Interviewer: The target is a Halobacterial output domain-containing protein from Haloferacales, possibly just one domain of it. The binder is an antibody Fv. Here are the sequences, each chain numbered straight through from its first residue.

Target: MTNSKVRDGRVAAQIQRTHVGGYQTSCGTEKPSTAVVLAVAKIIGTDPLALPQLAGTIDPDALDSIITNGDGDAQVTFGYASCDITVTNDKEIRIITNSE

Starting design: VH: DVQLQESGPSLVKPSQTLSLTCSVTGDSITSDYWSWIRKFPGNRLEYMGYVDDDGDTDYNPSLKSRISITRDTSKNQYYLDLNSVTTEDTATYYCANNDFNYWGQGTLVTVSA VL: DIVLTQSPATLSVTPGNSVSLSCRASQSVLKYLHWYQQKSHESPRLLIKFVSRSLSGIPSRFSGSGSGTDFTLSINSVETEDFGMYFCQQNKNKDLTFGGGTKLEIK

How does the starting design sit on the target?

Designer: First, a caution: nobody has measured binding here, and both the structures and the effects I describe are computed by a structure prediction model. In that model, the heavy chain covers the target stretch R17 to G21. Heavy N98, in CDR-H3, hydrogen-bonds around target T18, H19 and V20, while heavy D32 and D99 form salt bridges with target R17. The light chain reaches the neighbouring strands: light Y32 packs against target R94 and I96, light F50 against V20 and I96, and light K31 and R53 pair with D84.

Interviewer: The first variant carries two substitutions, light Y32->N and light K92->D. Evaluate how they affect this binder compared with the parent sequence.

Designer: Light Y32 is in CDR-L1, with its ring on target R94 and I96. Light K92 is in CDR-L3 and gives a backbone hydrogen bond to R94. The variant probably underperforms the parent sequence, by a large margin, so the parent stays. The model can't place either new side chain reliably, so there are no new contacts to read. Losing the tyrosine's aromatic surface may be part of the cause, but the two changes can't be separated.

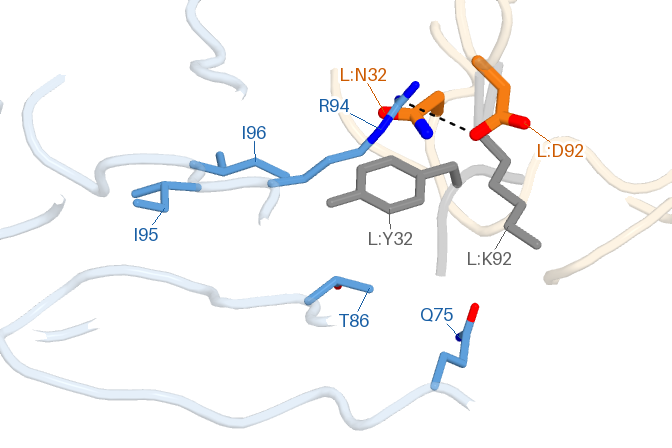
Light Y32->N and K92->D, with the old side chains in gray, the new ones in orange and target residues in blue, including R94 and I96. These views use one predicted model apiece and draw its polar contacts as dashes; only those that persist from model to model count as bonds in the text.

Interviewer: Next is heavy N98->F. Should I expect it to leave binding to the target intact, or change it?

Designer: Heavy N98 is the CDR-H3 asparagine with that network of hydrogen bonds to target T18, H19 and V20. Change it, for the better, is the prediction, and this variant becomes the parent sequence. Phenylalanine gives up most of the network but keeps a backbone hydrogen bond to H19, and its ring packs on R17, T18 and H19. The likely reason is that broad aromatic contact is worth more here than the asparagine's polar contacts.

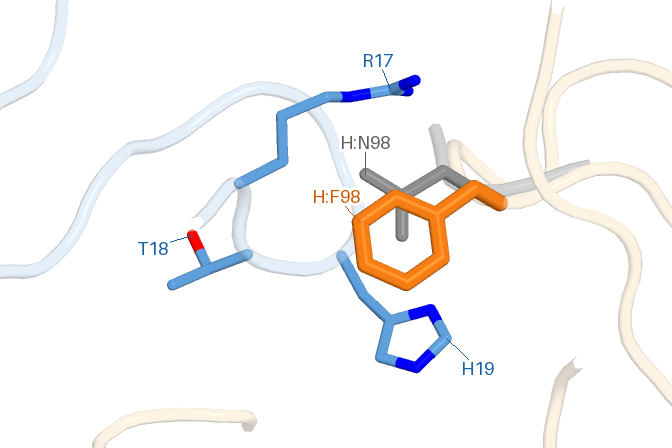
Heavy N98->F beside target R17, T18 and H19.

Interviewer: Now light N91->D, alone. Does it sacrifice binding strength?

Designer: Light N91 sits in CDR-L3, where its side chain hydrogen-bonds to the backbone of target H19. Yes, predicted strength is sacrificed, and heavily; the parent sequence is kept. The aspartate still makes that bond and also packs on H19, but heavy Y47 and Y50 lose their contacts with H19, and light L30 lets go of T86. Perhaps a negative charge is simply less welcome in this spot than a neutral amide of nearly the same size.

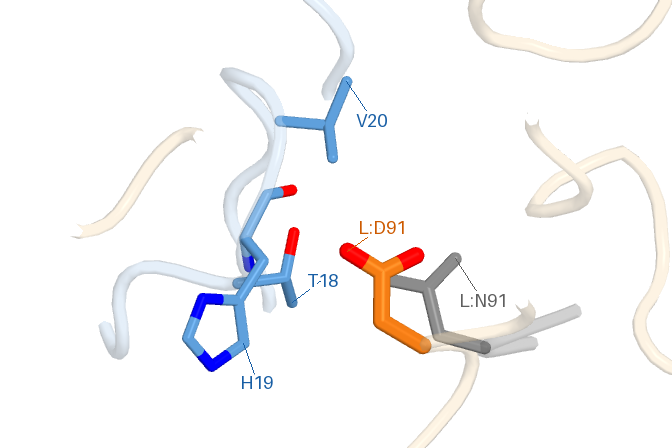
Light N91->D beside target T18, H19 and V20.

Interviewer: This variant pairs light Y32->G with light K92->N. Would one anticipate it to bind the target less well than the parent sequence?

Designer: The old residues are the tyrosine on target R94 and I96, and the lysine whose backbone bonds to R94. Yes, the predicted binding is weaker, so the parent sequence stands. Glycine has no side chain to offer and makes no lasting contact, and asparagine has only a marginal touch on R94. Light K31 also loses its salt bridge with target D84. The missing aromatic ring is a plausible cause, though the substitution at 92 may contribute.

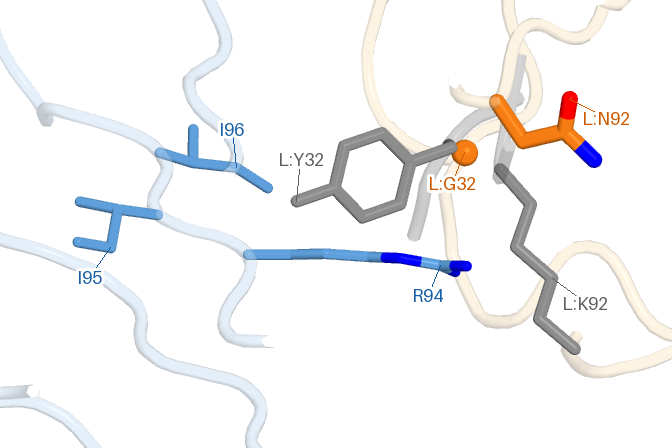
Light Y32->G and K92->N near target R94, I95 and I96.

Interviewer: Next, light K31->I together with light F50->M. How would you characterise the impact on the bound state?

Designer: Light K31, in CDR-L1, forms a salt bridge with target D84. Light F50, in CDR-L2, packs on V20, G21 and I96. The bound state is strongly destabilised in the prediction, and the parent sequence remains. Isoleucine finds no stable partner, and methionine holds on to I96 alone. An uncharged side chain can't pair with D84, and methionine lacks the aromatic ring, so either loss could matter; this variant doesn't say which weighs more.

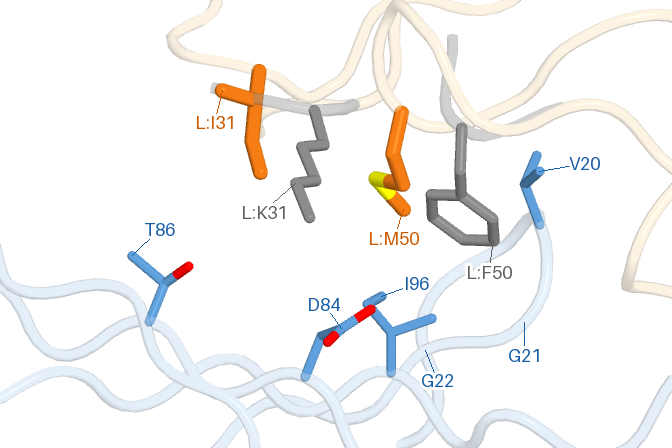
Light K31->I and F50->M near target V20, G21, D84 and I96.

Interviewer: Here heavy F98 goes back to asparagine, F98->N, alongside light Y32->Q. Would you expect that to help this binder engage the target?

Designer: Heavy F98 packs on target R17, T18 and H19; light Y32 packs on R94 and I96. No, it should hinder engagement, and by a lot, according to the model. The parent sequence keeps both aromatics. Neither replacement can be positioned with confidence, so the new contacts are unknown. The variant removes two aromatic rings at once, which is the probable trouble, but it can't divide the blame between them.

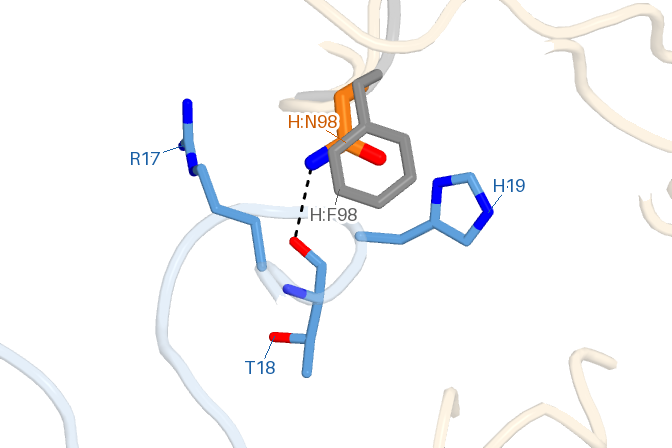
Heavy F98->N, one of this variant's two substitutions, near target R17, T18 and H19.

Interviewer: Now light R53->K with light Q89->H. Evaluate how the pair affects this binder compared with the parent sequence.

Designer: Light R53, in CDR-L2, forms a salt bridge with target D84, hydrogen-bonds to the backbone of T97, and both bonds to and packs on N98. Light Q89, in CDR-L3, only grazes V20. The variant probably underperforms the parent sequence, which is retained. Lysine keeps the D84 and N98 bonds but drops the rest, and histidine grazes V20 just as glutamine did. Lysine has fewer hydrogen-bonding groups than arginine, which may explain the lost T97 bond, but the contacts don't settle which substitution does the harm.

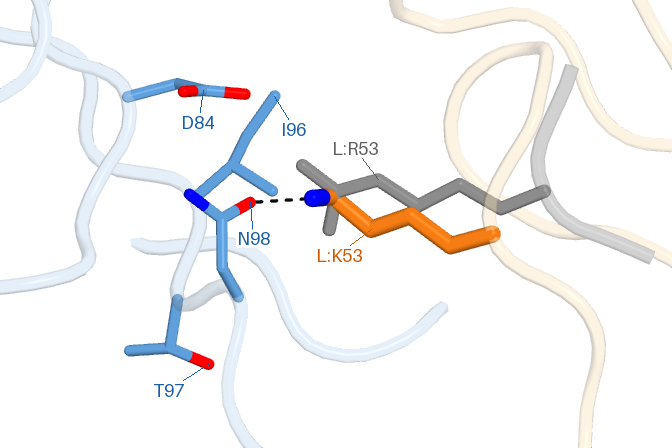
Light R53->K, from the variant that also carries light Q89->H, near target D84, T97 and N98.

Interviewer: The same light R53->K appears again, this time with heavy D32->E. Should I expect binding to stay intact, or change?

Designer: Heavy D32, in CDR-H1, pairs with target R17, and light R53 has the contacts I just described. Leave it intact: the variant is predicted to be about level, and the parent sequence carries on. Glutamate keeps the salt bridge with R17, as its matching charge would suggest. Lysine keeps its bond to N98 and packs on I96, but loses D84. So arginine-to-lysine at light 53 looks tolerable in this pairing.

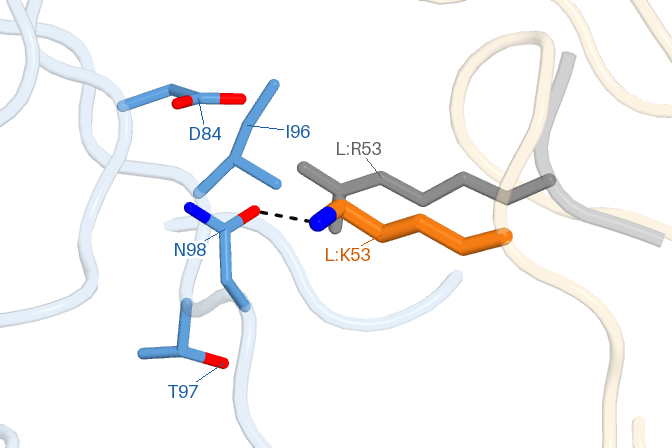
Light R53->K, from the variant that also carries heavy D32->E, near target D84, I96 and N98.

Interviewer: Next come light H34->E and light F50->I. Do they sacrifice binding strength?

Designer: Light H34, in CDR-L1, packs on target V20, and light F50 covers V20, G21 and I96. Yes, some strength is sacrificed in the prediction, and the parent sequence is unchanged. Glutamate still packs on V20, while isoleucine keeps I96, gains D84 and loses V20 and G21. A charged group against a nonpolar valine and a smaller, non-aromatic residue at 50 both look unfavourable, but they arrive together.

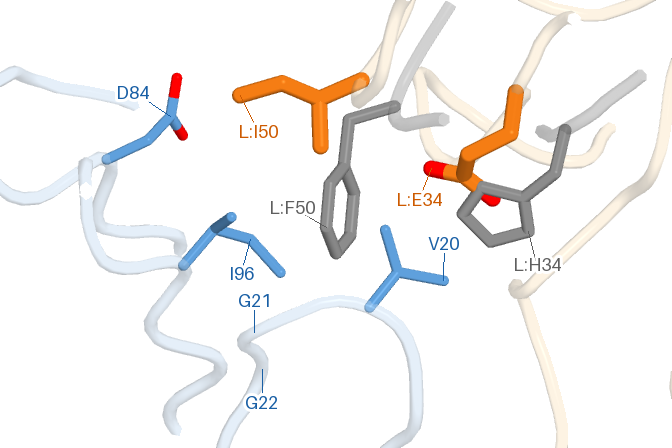
Light H34->E and F50->I near target V20, G21, D84 and I96.

Interviewer: Light K49->M is a single substitution. Would one anticipate this variant to bind the target less well than the parent sequence?

Designer: Light K49 is a framework residue next to CDR-L2, and it packs on target V20. Yes, the model predicts weaker binding, and the parent sequence holds. Methionine packs on V20 too, so that contact isn't what is missing. Light R53, however, loses its salt bridge with target D84. The lysine's positive charge probably has some value here, though the contacts don't show exactly how.

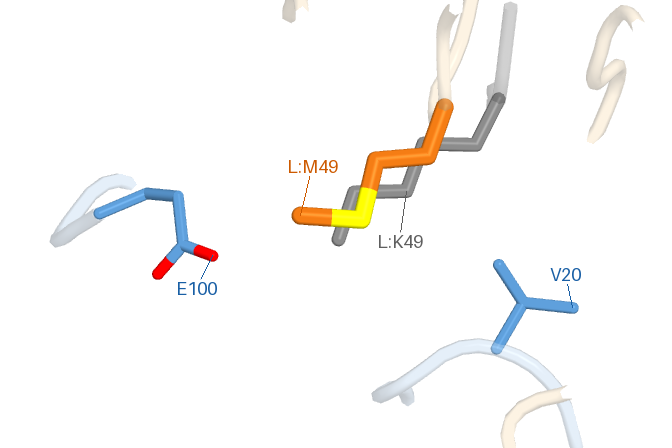
Light K49->M near target V20 and E100.

Interviewer: Now heavy Y33->D with light K92->W. How would you characterise the impact on the bound state?

Designer: Heavy Y33, in CDR-H1, packs on target R17, and light K92 offers only its backbone bond to R94. The bound state is stabilised, the model predicts, and this variant becomes the parent sequence. Aspartate forms a salt bridge with R17. Tryptophan packs on T86, T88 and R94 and keeps the backbone bond, while light R53 loses D84. An acid facing an arginine and a large aromatic surface where lysine had little contact both make sense, but the gain belongs to the pair.

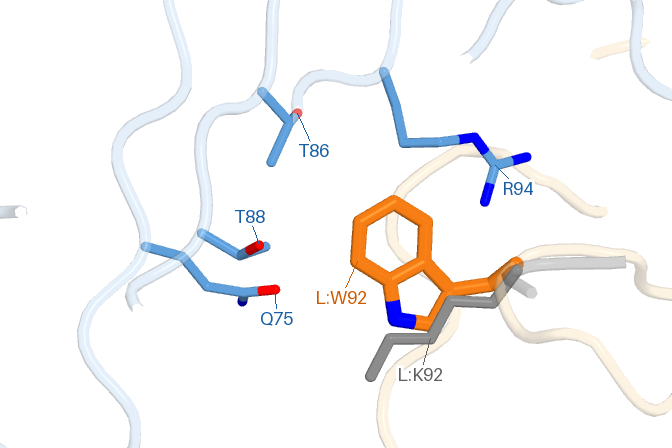
Light K92->W, from the variant that also carries heavy Y33->D, near target T86, T88 and R94.

Interviewer: Heavy F98->N returns, now with light R53->E. Would you expect this to help the binder engage the target?

Designer: Heavy F98 has its ring on target R17, T18 and H19, and light R53 now bonds to the backbone of T97. No, it should hinder engagement, by prediction, and the parent sequence stays. Asparagine recovers its hydrogen bonds around T18, H19 and V20, yet the design still ranks lower. Glutamate makes only glancing contact, and heavy D33 loses its salt bridge with R17. The lost aromatic packing is a likely factor, with the reversed charge at 53 as a possible second.

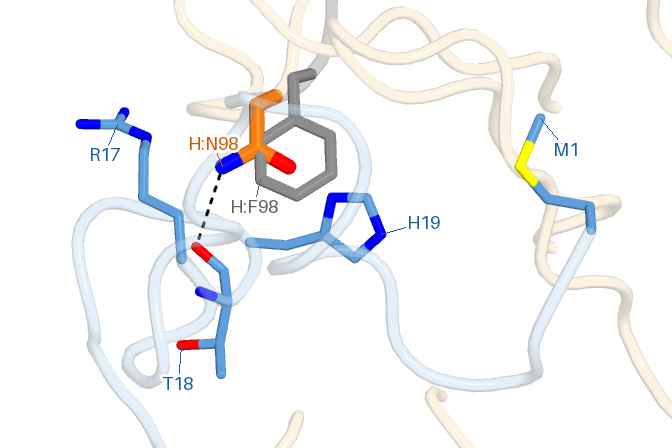
Heavy F98->N, from the variant that also carries light R53->E, near target R17, T18 and H19.

Interviewer: Light F50->V comes alone. Evaluate how it affects this binder compared with the parent sequence.

Designer: Light F50 packs on target V20, G21 and I96. The variant probably underperforms the parent sequence by a wide margin, so phenylalanine stays. Valine reaches I96 and D84 but not V20 or G21. Light Y32 gains contacts with T86 and R94, but light K31 loses its salt bridge with D84. Valine is probably too small, and without a ring, to cover the same surface.

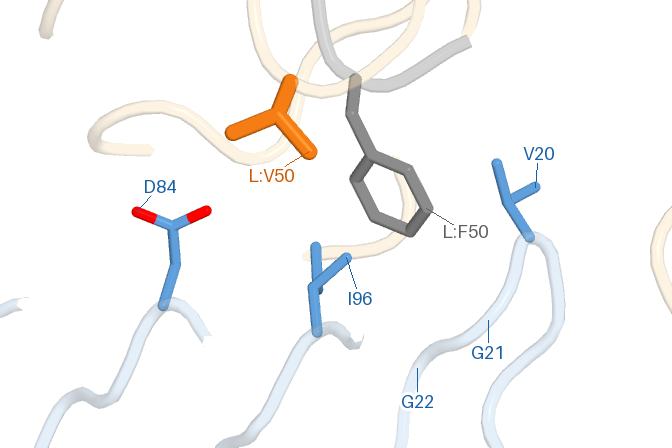
Light F50->V near target V20, G21, D84 and I96.

Interviewer: Next, light H34->F with light N93->S. Should I expect them to leave binding to the target intact, or change it?

Designer: Light H34 packs on target V20, and light N93, in CDR-L3, has a slight contact with R94. Change it, for the better, the model says, and this variant becomes the parent sequence. Phenylalanine stays on V20, serine touches nothing consistently, and light L46 and K49 add contacts with V20. Heavy D33 loses its salt bridge with R17, so not every change is a gain. A nonpolar ring probably suits valine better than histidine does, though serine's share is unknown.

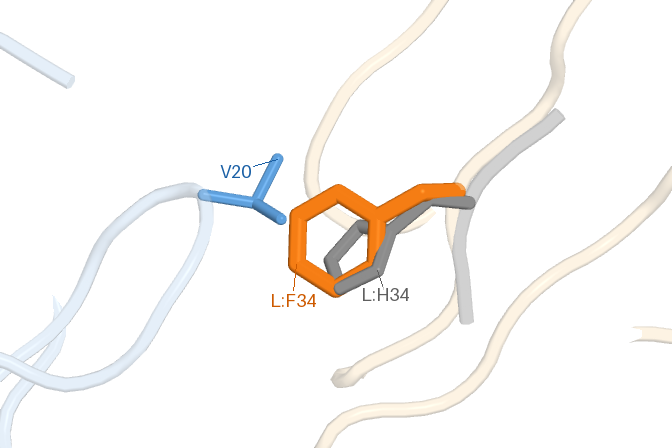
Light H34->F, from the variant that also carries light N93->S, beside target V20.

Interviewer: And heavy I29->V with heavy T57->A? Do they sacrifice binding strength?

Designer: Heavy I29 is in CDR-H1 and T57 in CDR-H2, and neither has a steady contact with the target. No, predicted strength is preserved, roughly level, and the parent sequence is kept. The new residues don't touch the target either. Small trims away from the interface would be expected to matter little.

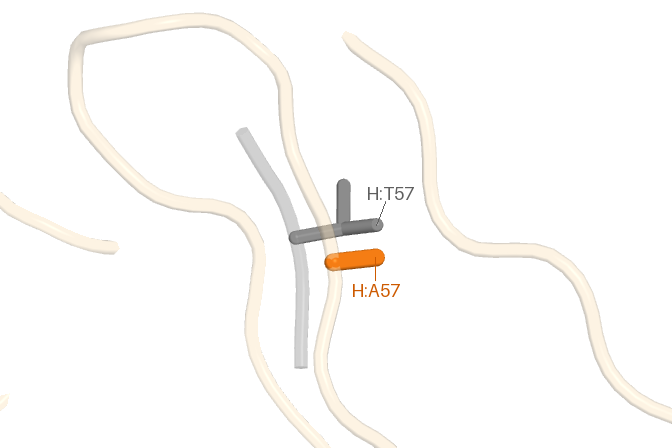
Heavy T57->A, from the variant that also carries heavy I29->V, with no target residue close enough to draw.

Interviewer: So which design comes out best?

Designer: The parent sequence as it now stands, with heavy Y33->D and N98->F, and light H34->F, K92->W and N93->S. It is predicted to be far better than the starting design.

Best design: VH: DVQLQESGPSLVKPSQTLSLTCSVTGDSITSDDWSWIRKFPGNRLEYMGYVDDDGDTDYNPSLKSRISITRDTSKNQYYLDLNSVTTEDTATYYCANFDFNYWGQGTLVTVSA VL: DIVLTQSPATLSVTPGNSVSLSCRASQSVLKYLFWYQQKSHESPRLLIKFVSRSLSGIPSRFSGSGSGTDFTLSINSVETEDFGMYFCQQNWSKDLTFGGGTKLEIK

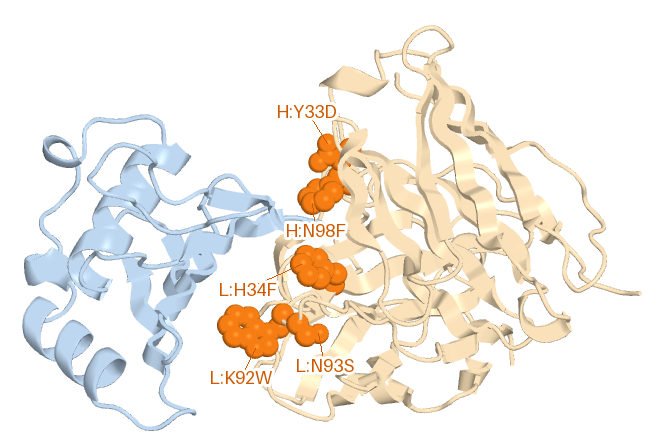
The whole complex, with the target in pale blue, the binder in pale orange and the side chains that differ from the start as orange spheres.

Interviewer: What does this target want from a binder?

Designer: The predictions favor aromatic side chains at several positions. Heavy 98 wants phenylalanine over target R17, T18 and H19: asparagine ranks lower each time, even with its hydrogen bonds restored. Light 50 also wants phenylalanine, since valine alone is far worse, and isoleucine and methionine fall short in mixed variants. Light 32 seems to need its tyrosine against R94 and I96, though every replacement there comes with a second substitution. Tryptophan at light 92 and phenylalanine at light 34 look favorable, with the same caveat.

Charge and polarity matter too. Target R17 favors acids opposite it; in the best design, heavy D99 makes that salt bridge. Target D84 favors bases, supplied by light K31 and R53, although lysine at 53 gives mixed results. Light 91 should stay a neutral asparagine, and light 49 a lysine. What to avoid is shrinking the aromatics, putting an acid at light 91, and probably putting acids at light 34 or 53.